Designing a nanobody against a CRM domain-containing protein

The target is a CRM domain-containing protein from Thermoprotei: MSSEKEFRRKLERRDVNRIMSTEKAVIRIGVKGLTEGLLNEIKRQLNARGVIKIRVLKSVREKITEEDLKEFLRKINARIISRRGYVYLVAKT

The starting nanobody, numbered sequentially like the target: EVQLVESGGGLVQAGESLRLSCAASGSISGAWEVGWYRQPPGKQREGVAAIIYGGSTLYAESVKGRFAISKANAKNTVYLQMNSLRPEDTAVYYCKVRFGLRDYWGQGTQVTVSS

This is the structural model for those sequences.
């Protein structure tokens, strides 16, 4: 078993836990939903940061599924790498 | 695209110190991880030290208390201070940066610690 793989797994777990518990969401998805404008903003934030936190607000949680968000993000070569309730950690690929 | 160049390796005696530098061709301030890995002779590459997004550090148990990772964002440079070196620290040391889902690796610098 590779010690590099074990080291990376520990690092990724700490990193995700820290971001999900302490950082504010960069993008909030509300009643306007999954618009072209939102997609462009997400793309801009990912180009600047590589990884961002997105929150789906209570008002739209039943309307916007994880699968909807995956398809939406695929348009800009981005992927969900972690989820905690209705908060998603998204990275550009 | 980020290019990484390590420097500062060499031959030293046990107990001595060495400082490695890793110059990045672009900004590392947004990196998910900046870190150092090493490959000892005849062994698999292993993690040594890393700074994760947000500033926390992780060290391999074998180097904890002896090695210190740091970075200078203004210089796009990552450092590894290696104190109290031992023969088992002998390895090729690689700088790594993870941005998004992509890893970027340097070519490596040889560190040899003689007893």
């Amino acid at each position: 078993m590779s010690s590099e793989k074990e080291f990376r797994r520990k690092l990724e777990r700490r990193d995700v836990n820290r971001i999900m518990s302490t950082e504010k969401a960069v993008i909030r998805i509300g009643v306007k939903g999954l618009t072209e404008g939102l997609l462009n903003e997400i793309k801009r934030q990912l180009n600047a940061r590589g990884v961002i936190k997105i929150r789906v607000l209570k008002s739209v949680r039943e309307k916007i599924t994880e699968e909807d968000l995956k398809e939406f993000l695929r348009k800009i070569n981005a992927r969900i790498i972690s989820r905690r309730g209705y908060v998603y950690l998204v990275a550009k690929t | 695209e980020v290019q990484l160049v390590e420097s500062g390796g060499g031959l030293v005696q046990a107990g001595e110190s060495l400082r490695l530098s890793c110059a990045a061709s672009g900004s590392i301030s947004g990196a998910w991880e900046v870190g150092w890995y090493r490959q000892p002779p005849g062994k698999q590459r292993e993690g040594v030290a890393a700074i994760i997004y947000g500033g926390s550090t992780l060290y391999a148990e074998s180097v904890k208390g002896r090695f210190a990772i740091s970075k200078a964002n203004a210089k796009n440079t990552v450092y590894l201070q290696m104190n109290s070196l031992r023969p088992e620290d002998t390895a090729v040391y690689y700088c790594k940066v993870r941005f998004g889902l992509r890893d970027y690796w340097g070519q490596g610098t040889q560190v040899t610690v003689s007893s």

All structures and effects on binding described here come from computer prediction, not from laboratory measurement.

1. In the binder's CDR3, G100 only grazes the target's G50, V51 and K92. What does G100S do? Prediction: The change is deleterious, and the starting design remains the current lead. The model cannot place the variant with confidence. Glycine may allow a backbone shape or a close approach that serine does not.

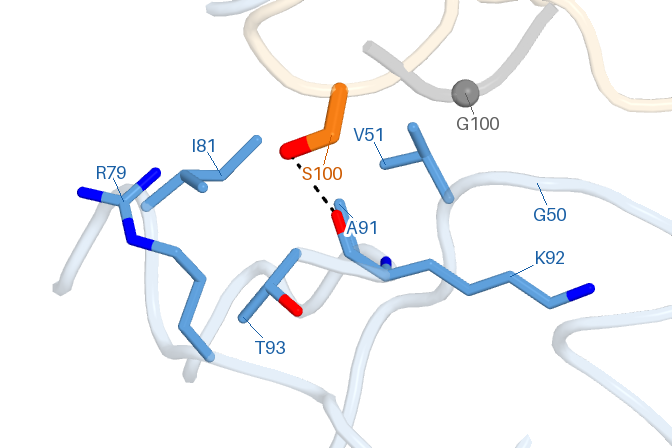
G100S beside the target's G50, V51 and K92, with the old side chain gray, the new one orange and target residues blue. These views use one predicted model apiece and draw its polar contacts as dashes; the discussion ignores those that don't recur across predictions.

2. How does G100W fare, putting a large aromatic ring at the same lightly touching position? Prediction: It ranks worse and yields no reliable complex. With both a small polar side chain and a bulky one losing, this spot seems to favor having none.

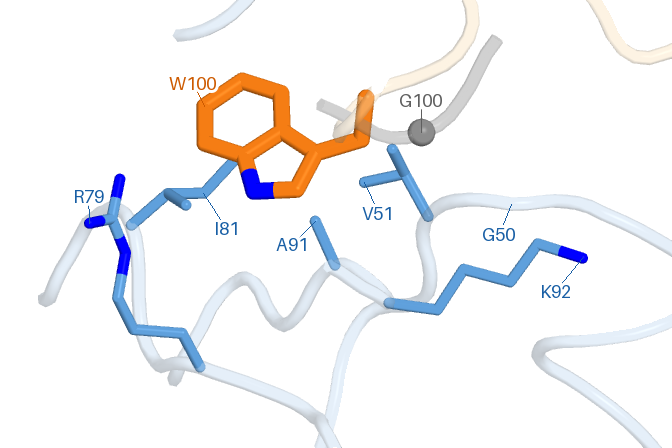
G100W, overlaid on the earlier design's pose, near the target's G50, V51 and K92.

3. L58 in CDR2 rests against the target's helical F7, K10 and L11, while F99 in CDR3 touches its G50. What follows from L58W with F99L? Prediction: The pair is a loss, with an uncertain binding position. Tryptophan may crowd the helix, or leucine may cover too little, but the effects cannot be separated.

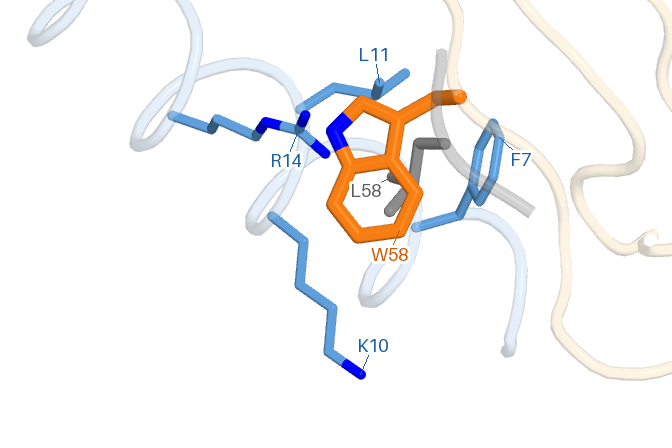
L58W with the target's F7, K10, L11 and R14.

4. E33 in CDR1 touches the target's L11, and G100 skims its G50. L101 lies against the target's A91 and T93 and makes a backbone hydrogen bond with K92, while D103 forms a salt bridge with R8. What about E33Y, G100A, L101G and D103I together? Prediction: The variant ranks worse, and its placement is unresolved. Removing a hydrophobic side chain, a charge partner or the flexibility at position 100 could each contribute.

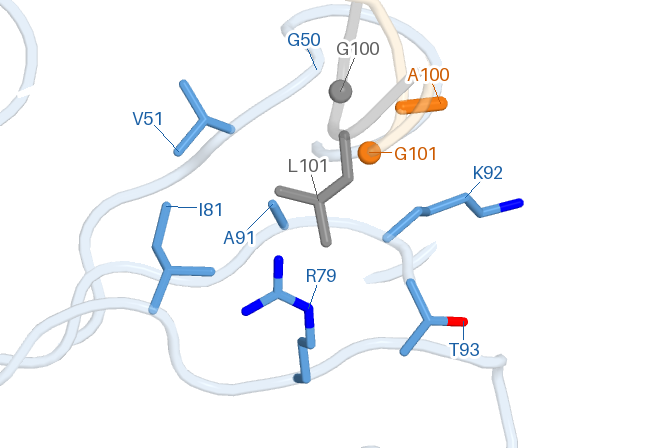
L101G and G100A near the target's V51, I81, A91, K92 and T93.

5. I52 in CDR2 sits against L11, R14 and D15 of the target's helix. What is the effect of I52Y? Prediction: Binding is expected to be weaker, and no dependable arrangement emerges. A tyrosine ring is probably too large for a position this close to the helix.

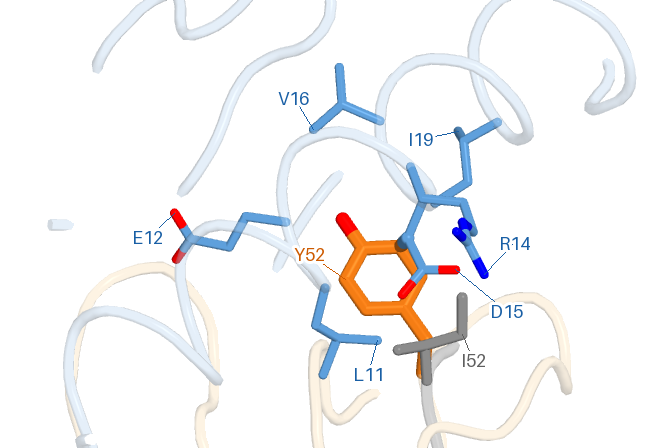
I52Y beside the target's L11, R14 and D15.

6. Back in the starting design, E33 contacts the target's L11. How does E33N compare? Prediction: It is beneficial and becomes the current lead. N33 keeps the L11 contact and hydrogen-bonds to the target's D15, as does the backbone of the binder's Y53, although R98 loses its salt bridge with the target's E12. A neutral amide likely suits the acidic E12 and D15 better than another negative charge.

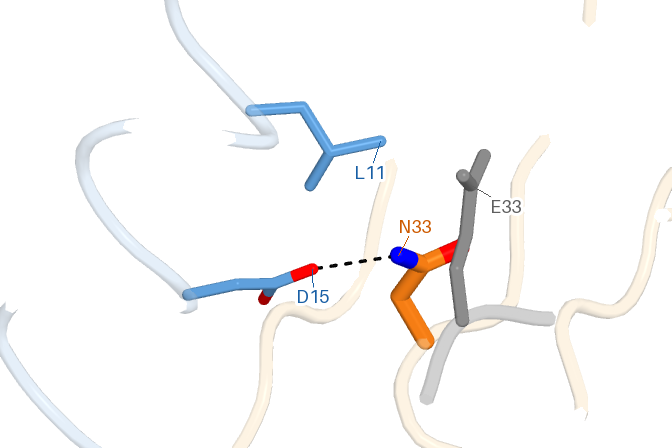
E33N with the target's L11 and D15.

7. N33 now meets the target's L11 and D15, I52 touches L11 and R14, G54 brushes R18, and V34 has no lasting contact. What comes of N33T, V34M, I52P and G54A? Prediction: The set ranks better, and all of it carries forward. T33 and P52 touch L11, though the hydrogen bond from position 33 is gone, and M34 still makes no steady contact. A54 leans on the target's R18 and I19, and the backbones of A54 and G55 hydrogen-bond to D15. CDR2 may fit the helix more closely, but no single change can claim the gain.

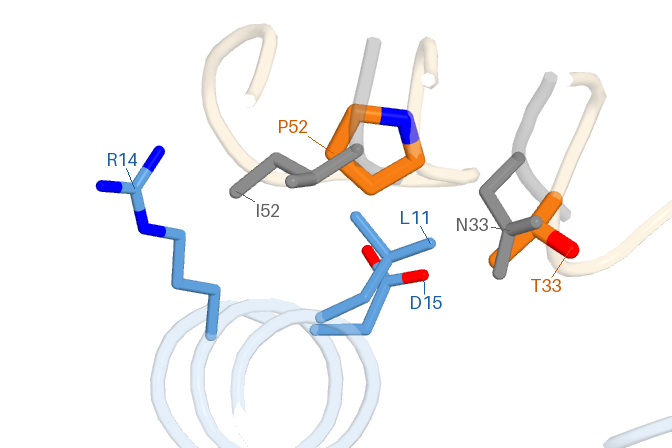
I52P and N33T against the target's L11, R14 and D15.

8. In this design, W32 of CDR1 has no steady partner, and F99 lies along the target's N47 through G50. What happens with W32Y and F99W? Prediction: The pair is a gain and gives the new current lead. Y32 also lacks steady contact, while W99 touches the target's N47, R49, G50 and K92. The binder's S29 and A31 gain hydrogen bonds to the target's backbone at A48 and R49. The broader ring at 99 may help, as may a shift in CDR1.

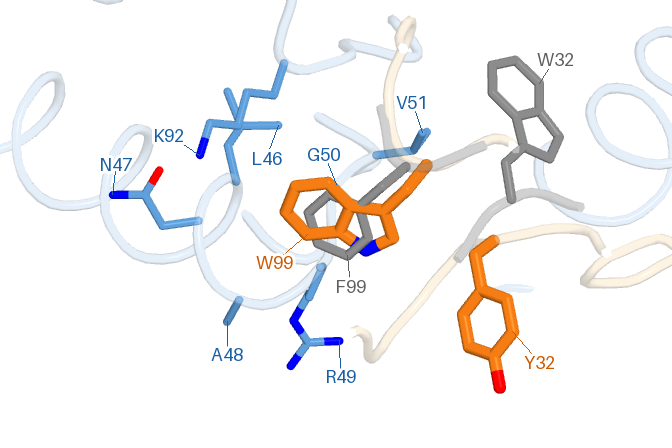
F99W and W32Y near the target's N47, R49, G50 and K92.

9. P52 touches the target's L11, A54 touches R18, and the A54 and G55 backbones bond to D15. L101 covers the target's R79, I81, A91 and T93. How do P52H, A54R, G55K and L101E fare together? Prediction: The variant ranks far worse. R54 forms a salt bridge with the target's E23, and E101 forms one with R79. However, H52 trades L11 for D15, K55 finds no partner, and the CDR2 backbone bonds to D15 disappear. The new charge pairs apparently cannot replace that close fit, and glutamate may sit poorly against the nonpolar I81 and A91.

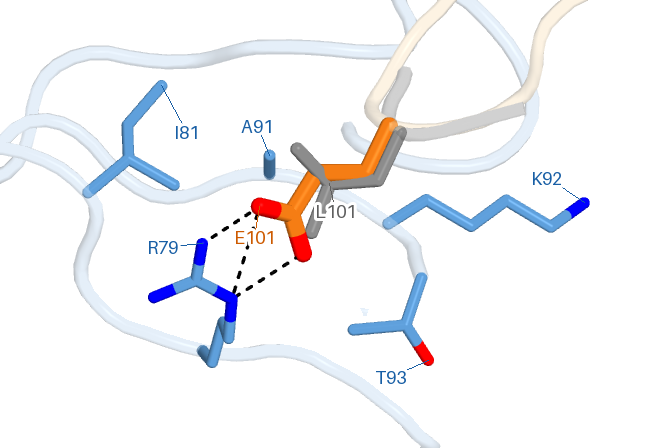
L101E among the target's R79, I81, A91, K92 and T93.

10. S56 in CDR2 hydrogen-bonds to the target's R14 through both side chain and backbone, and T57 does so through its backbone. What do S56G and T57N bring? Prediction: They are deleterious. G56 keeps only the backbone bond, N57 hardly reaches R14, and the binder's G55 loses its bond to the target's D15. The weakened polar network is a plausible cause, even though the binder's R98 regains its salt bridge with E12.

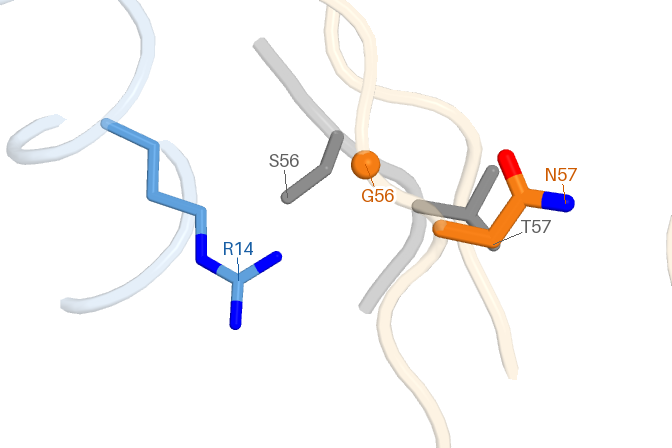
S56G and T57N beside the target's R14.

11. A50 in CDR2 nestles against the target's F7 and L11, and S56 bonds to its R14. What is the result of A50I with S56K? Prediction: This is a large loss, with no trustworthy binding mode. Isoleucine may overfill the space by F7, and lysine would put a positive charge beside R14.

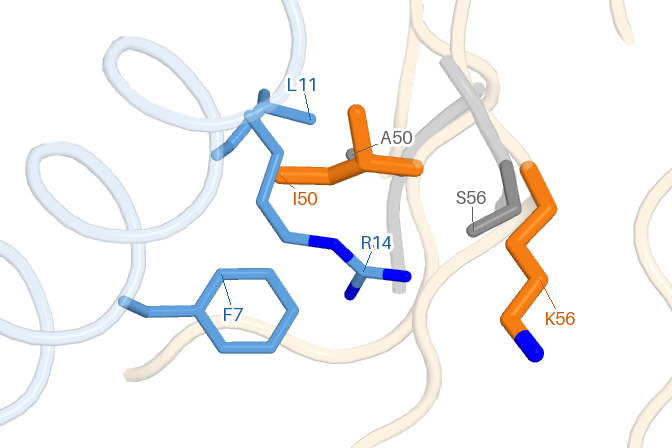
A50I and S56K with the target's F7, L11 and R14.

12. A50 and P52 both touch the target's L11. Y53 contacts I19 and hydrogen-bonds to D15 and E23, and W99 lies by R49 and G50. What about A50F, P52N, Y53K and W99N? Prediction: The variant is expected to bind much more weakly, and the model settles on no clear complex. Bulk at 50 may again interfere, and replacing two aromatic side chains with polar ones could cost packing.

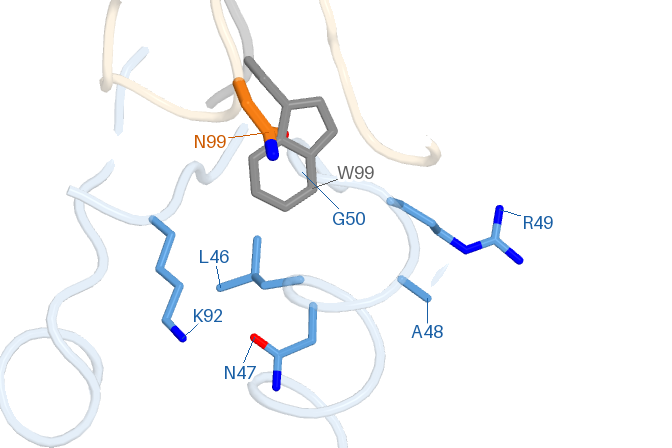
W99N near the target's N47, R49, G50 and K92.

13. T33 in the current lead makes only faint contact with the target's L11 and D15. What does the reversal T33N do? Prediction: It ranks better and is kept. N33 presses against L11 and hydrogen-bonds to D15, though the binder's G55 gives up its own bond there. The amide probably reaches the acid better than threonine's hydroxyl. This suggests that round 7 gained through its other changes.

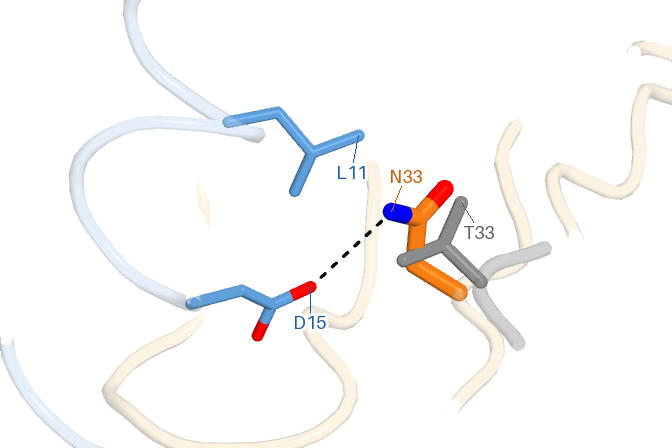
T33N with the target's L11 and D15.

14. L58 spans the target's F7, K10, L11 and R14, and W99 lies by G50. L101 makes its backbone bond with the target's K92, and D103 pairs with R8. How do L58I, W99I, L101P and D103F perform? Prediction: They are strongly deleterious, leaving the complex poorly defined. Proline has no backbone NH to donate and phenylalanine cannot form a salt bridge, but the other changes may matter too.

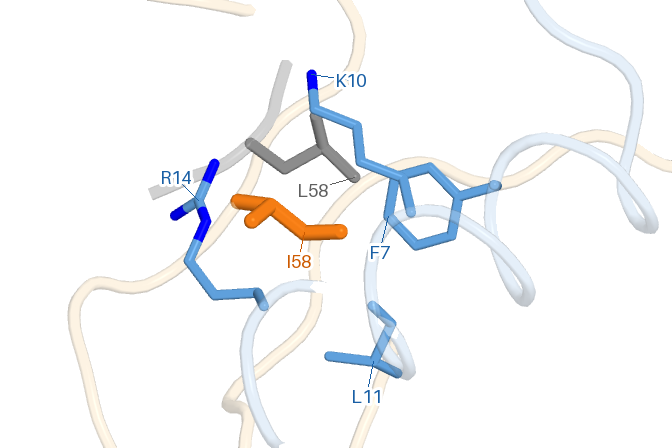
L58I beside the target's F7, K10, L11 and R14.

15. Y32 still has no consistent contact, and P52 touches the target's L11. What follows from Y32W with P52A? Prediction: The pair is beneficial and becomes the current lead. W32 settles against the target's E12, V16, V51 and I81 and hydrogen-bonds to D15, while A52 touches L11 and D15. The binder's N33 now bonds to the target's E12, and G30 bonds to the G50 backbone as the S29 and A31 bonds vanish. Tryptophan made no steady contact going into round 8, so its fit probably depends on its neighbors, perhaps including the smaller A52.

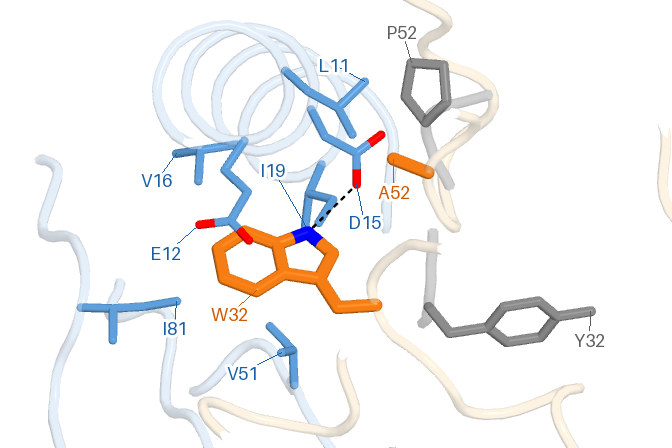
Y32W and P52A among the target's L11, E12, D15, V16, V51 and I81.

16. G100 lightly touches the target around G50 and K92, and L101 rests on its I81, A91 and T93. What happens with G100S and L101A? Prediction: The variant ranks far worse and cannot be positioned reliably. G100S already lost on its own, and trimming the leucine likely removes useful nonpolar contact as well.

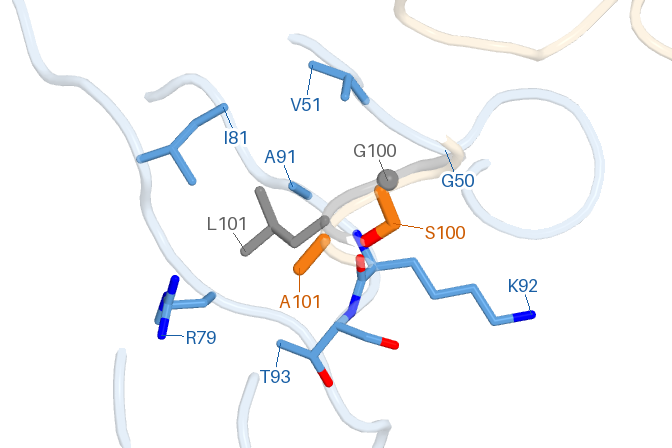
L101A and G100S, overlaid on the earlier design's pose, near the target's I81, A91, K92 and T93.

17. N33 hydrogen-bonds to the target's E12 and S56 to its D15, while Y59 skims F7 and G100 skims G50. What comes of N33T, S56I, Y59I and G100A? Prediction: The loss is large, and the binding geometry is uncertain. Isoleucine cannot make serine's side-chain bond, threonine previously trailed asparagine at 33, and glycine 100 is again replaced. Any of these could contribute.

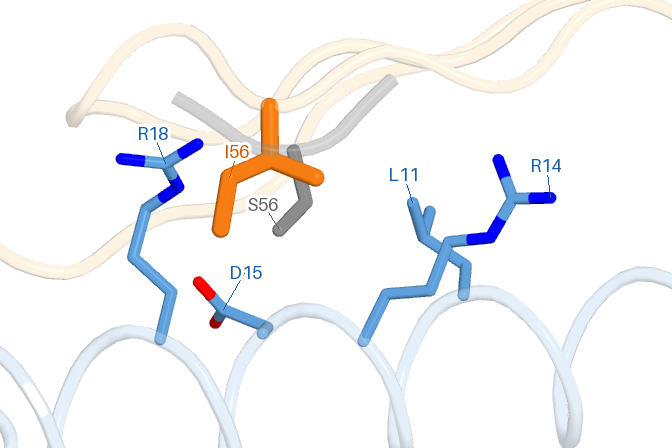
S56I near the target's R14, D15 and R18.

The best design is the one from round 15: EVQLVESGGGLVQAGESLRLSCAASGSISGAWNMGWYRQPPGKQREGVAAIAYAGSTLYAESVKGRFAISKANAKNTVYLQMNSLRPEDTAVYYCKVRWGLRDYWGQGTQVTVSS

It carries E33N, V34M, I52A, G54A and F99W, ranks far better than the start, and has a confidently predicted interface.

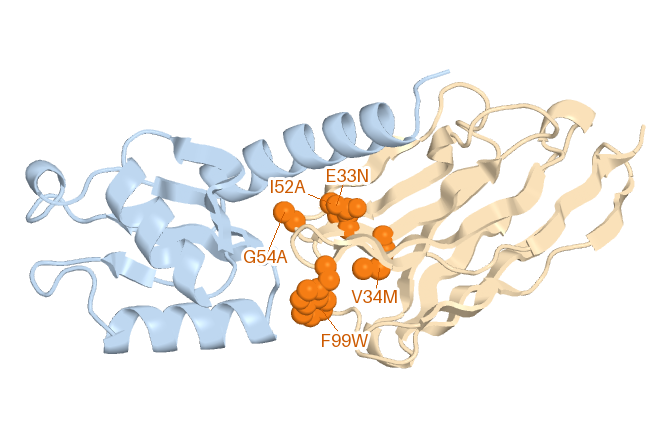
The whole final complex, with the target pale blue, the binder pale orange and the side chains that differ from the start shown as orange spheres.

Along the target's helix, the predictions favor compact nonpolar side chains: A50 against F7, A52 against L11, A54 against R18, and L58 across F7, K10 and L11. The target's acidic E12 and D15 suit neutral hydrogen-bonding groups, supplied by N33, S56 and the CDR2 backbone. The binder's W32 bridges the helix and the target's strand residues V51 and I81. In CDR3, the favored pattern is aromatic W99 by the target's G50, glycine at 100, and L101 against I81 and A91 with its backbone bonded to K92.

The predictions argue against glutamate at binder position 33, tyrosine at 52, and replacing G100. Larger residues at 50, replacements of S56, L58, L101 or D103, and added charges in CDR2 also appear unfavorable, though these were tried only in combinations. New salt bridges did not rescue variants that lost the hydrogen bonds holding CDR2 to the helix.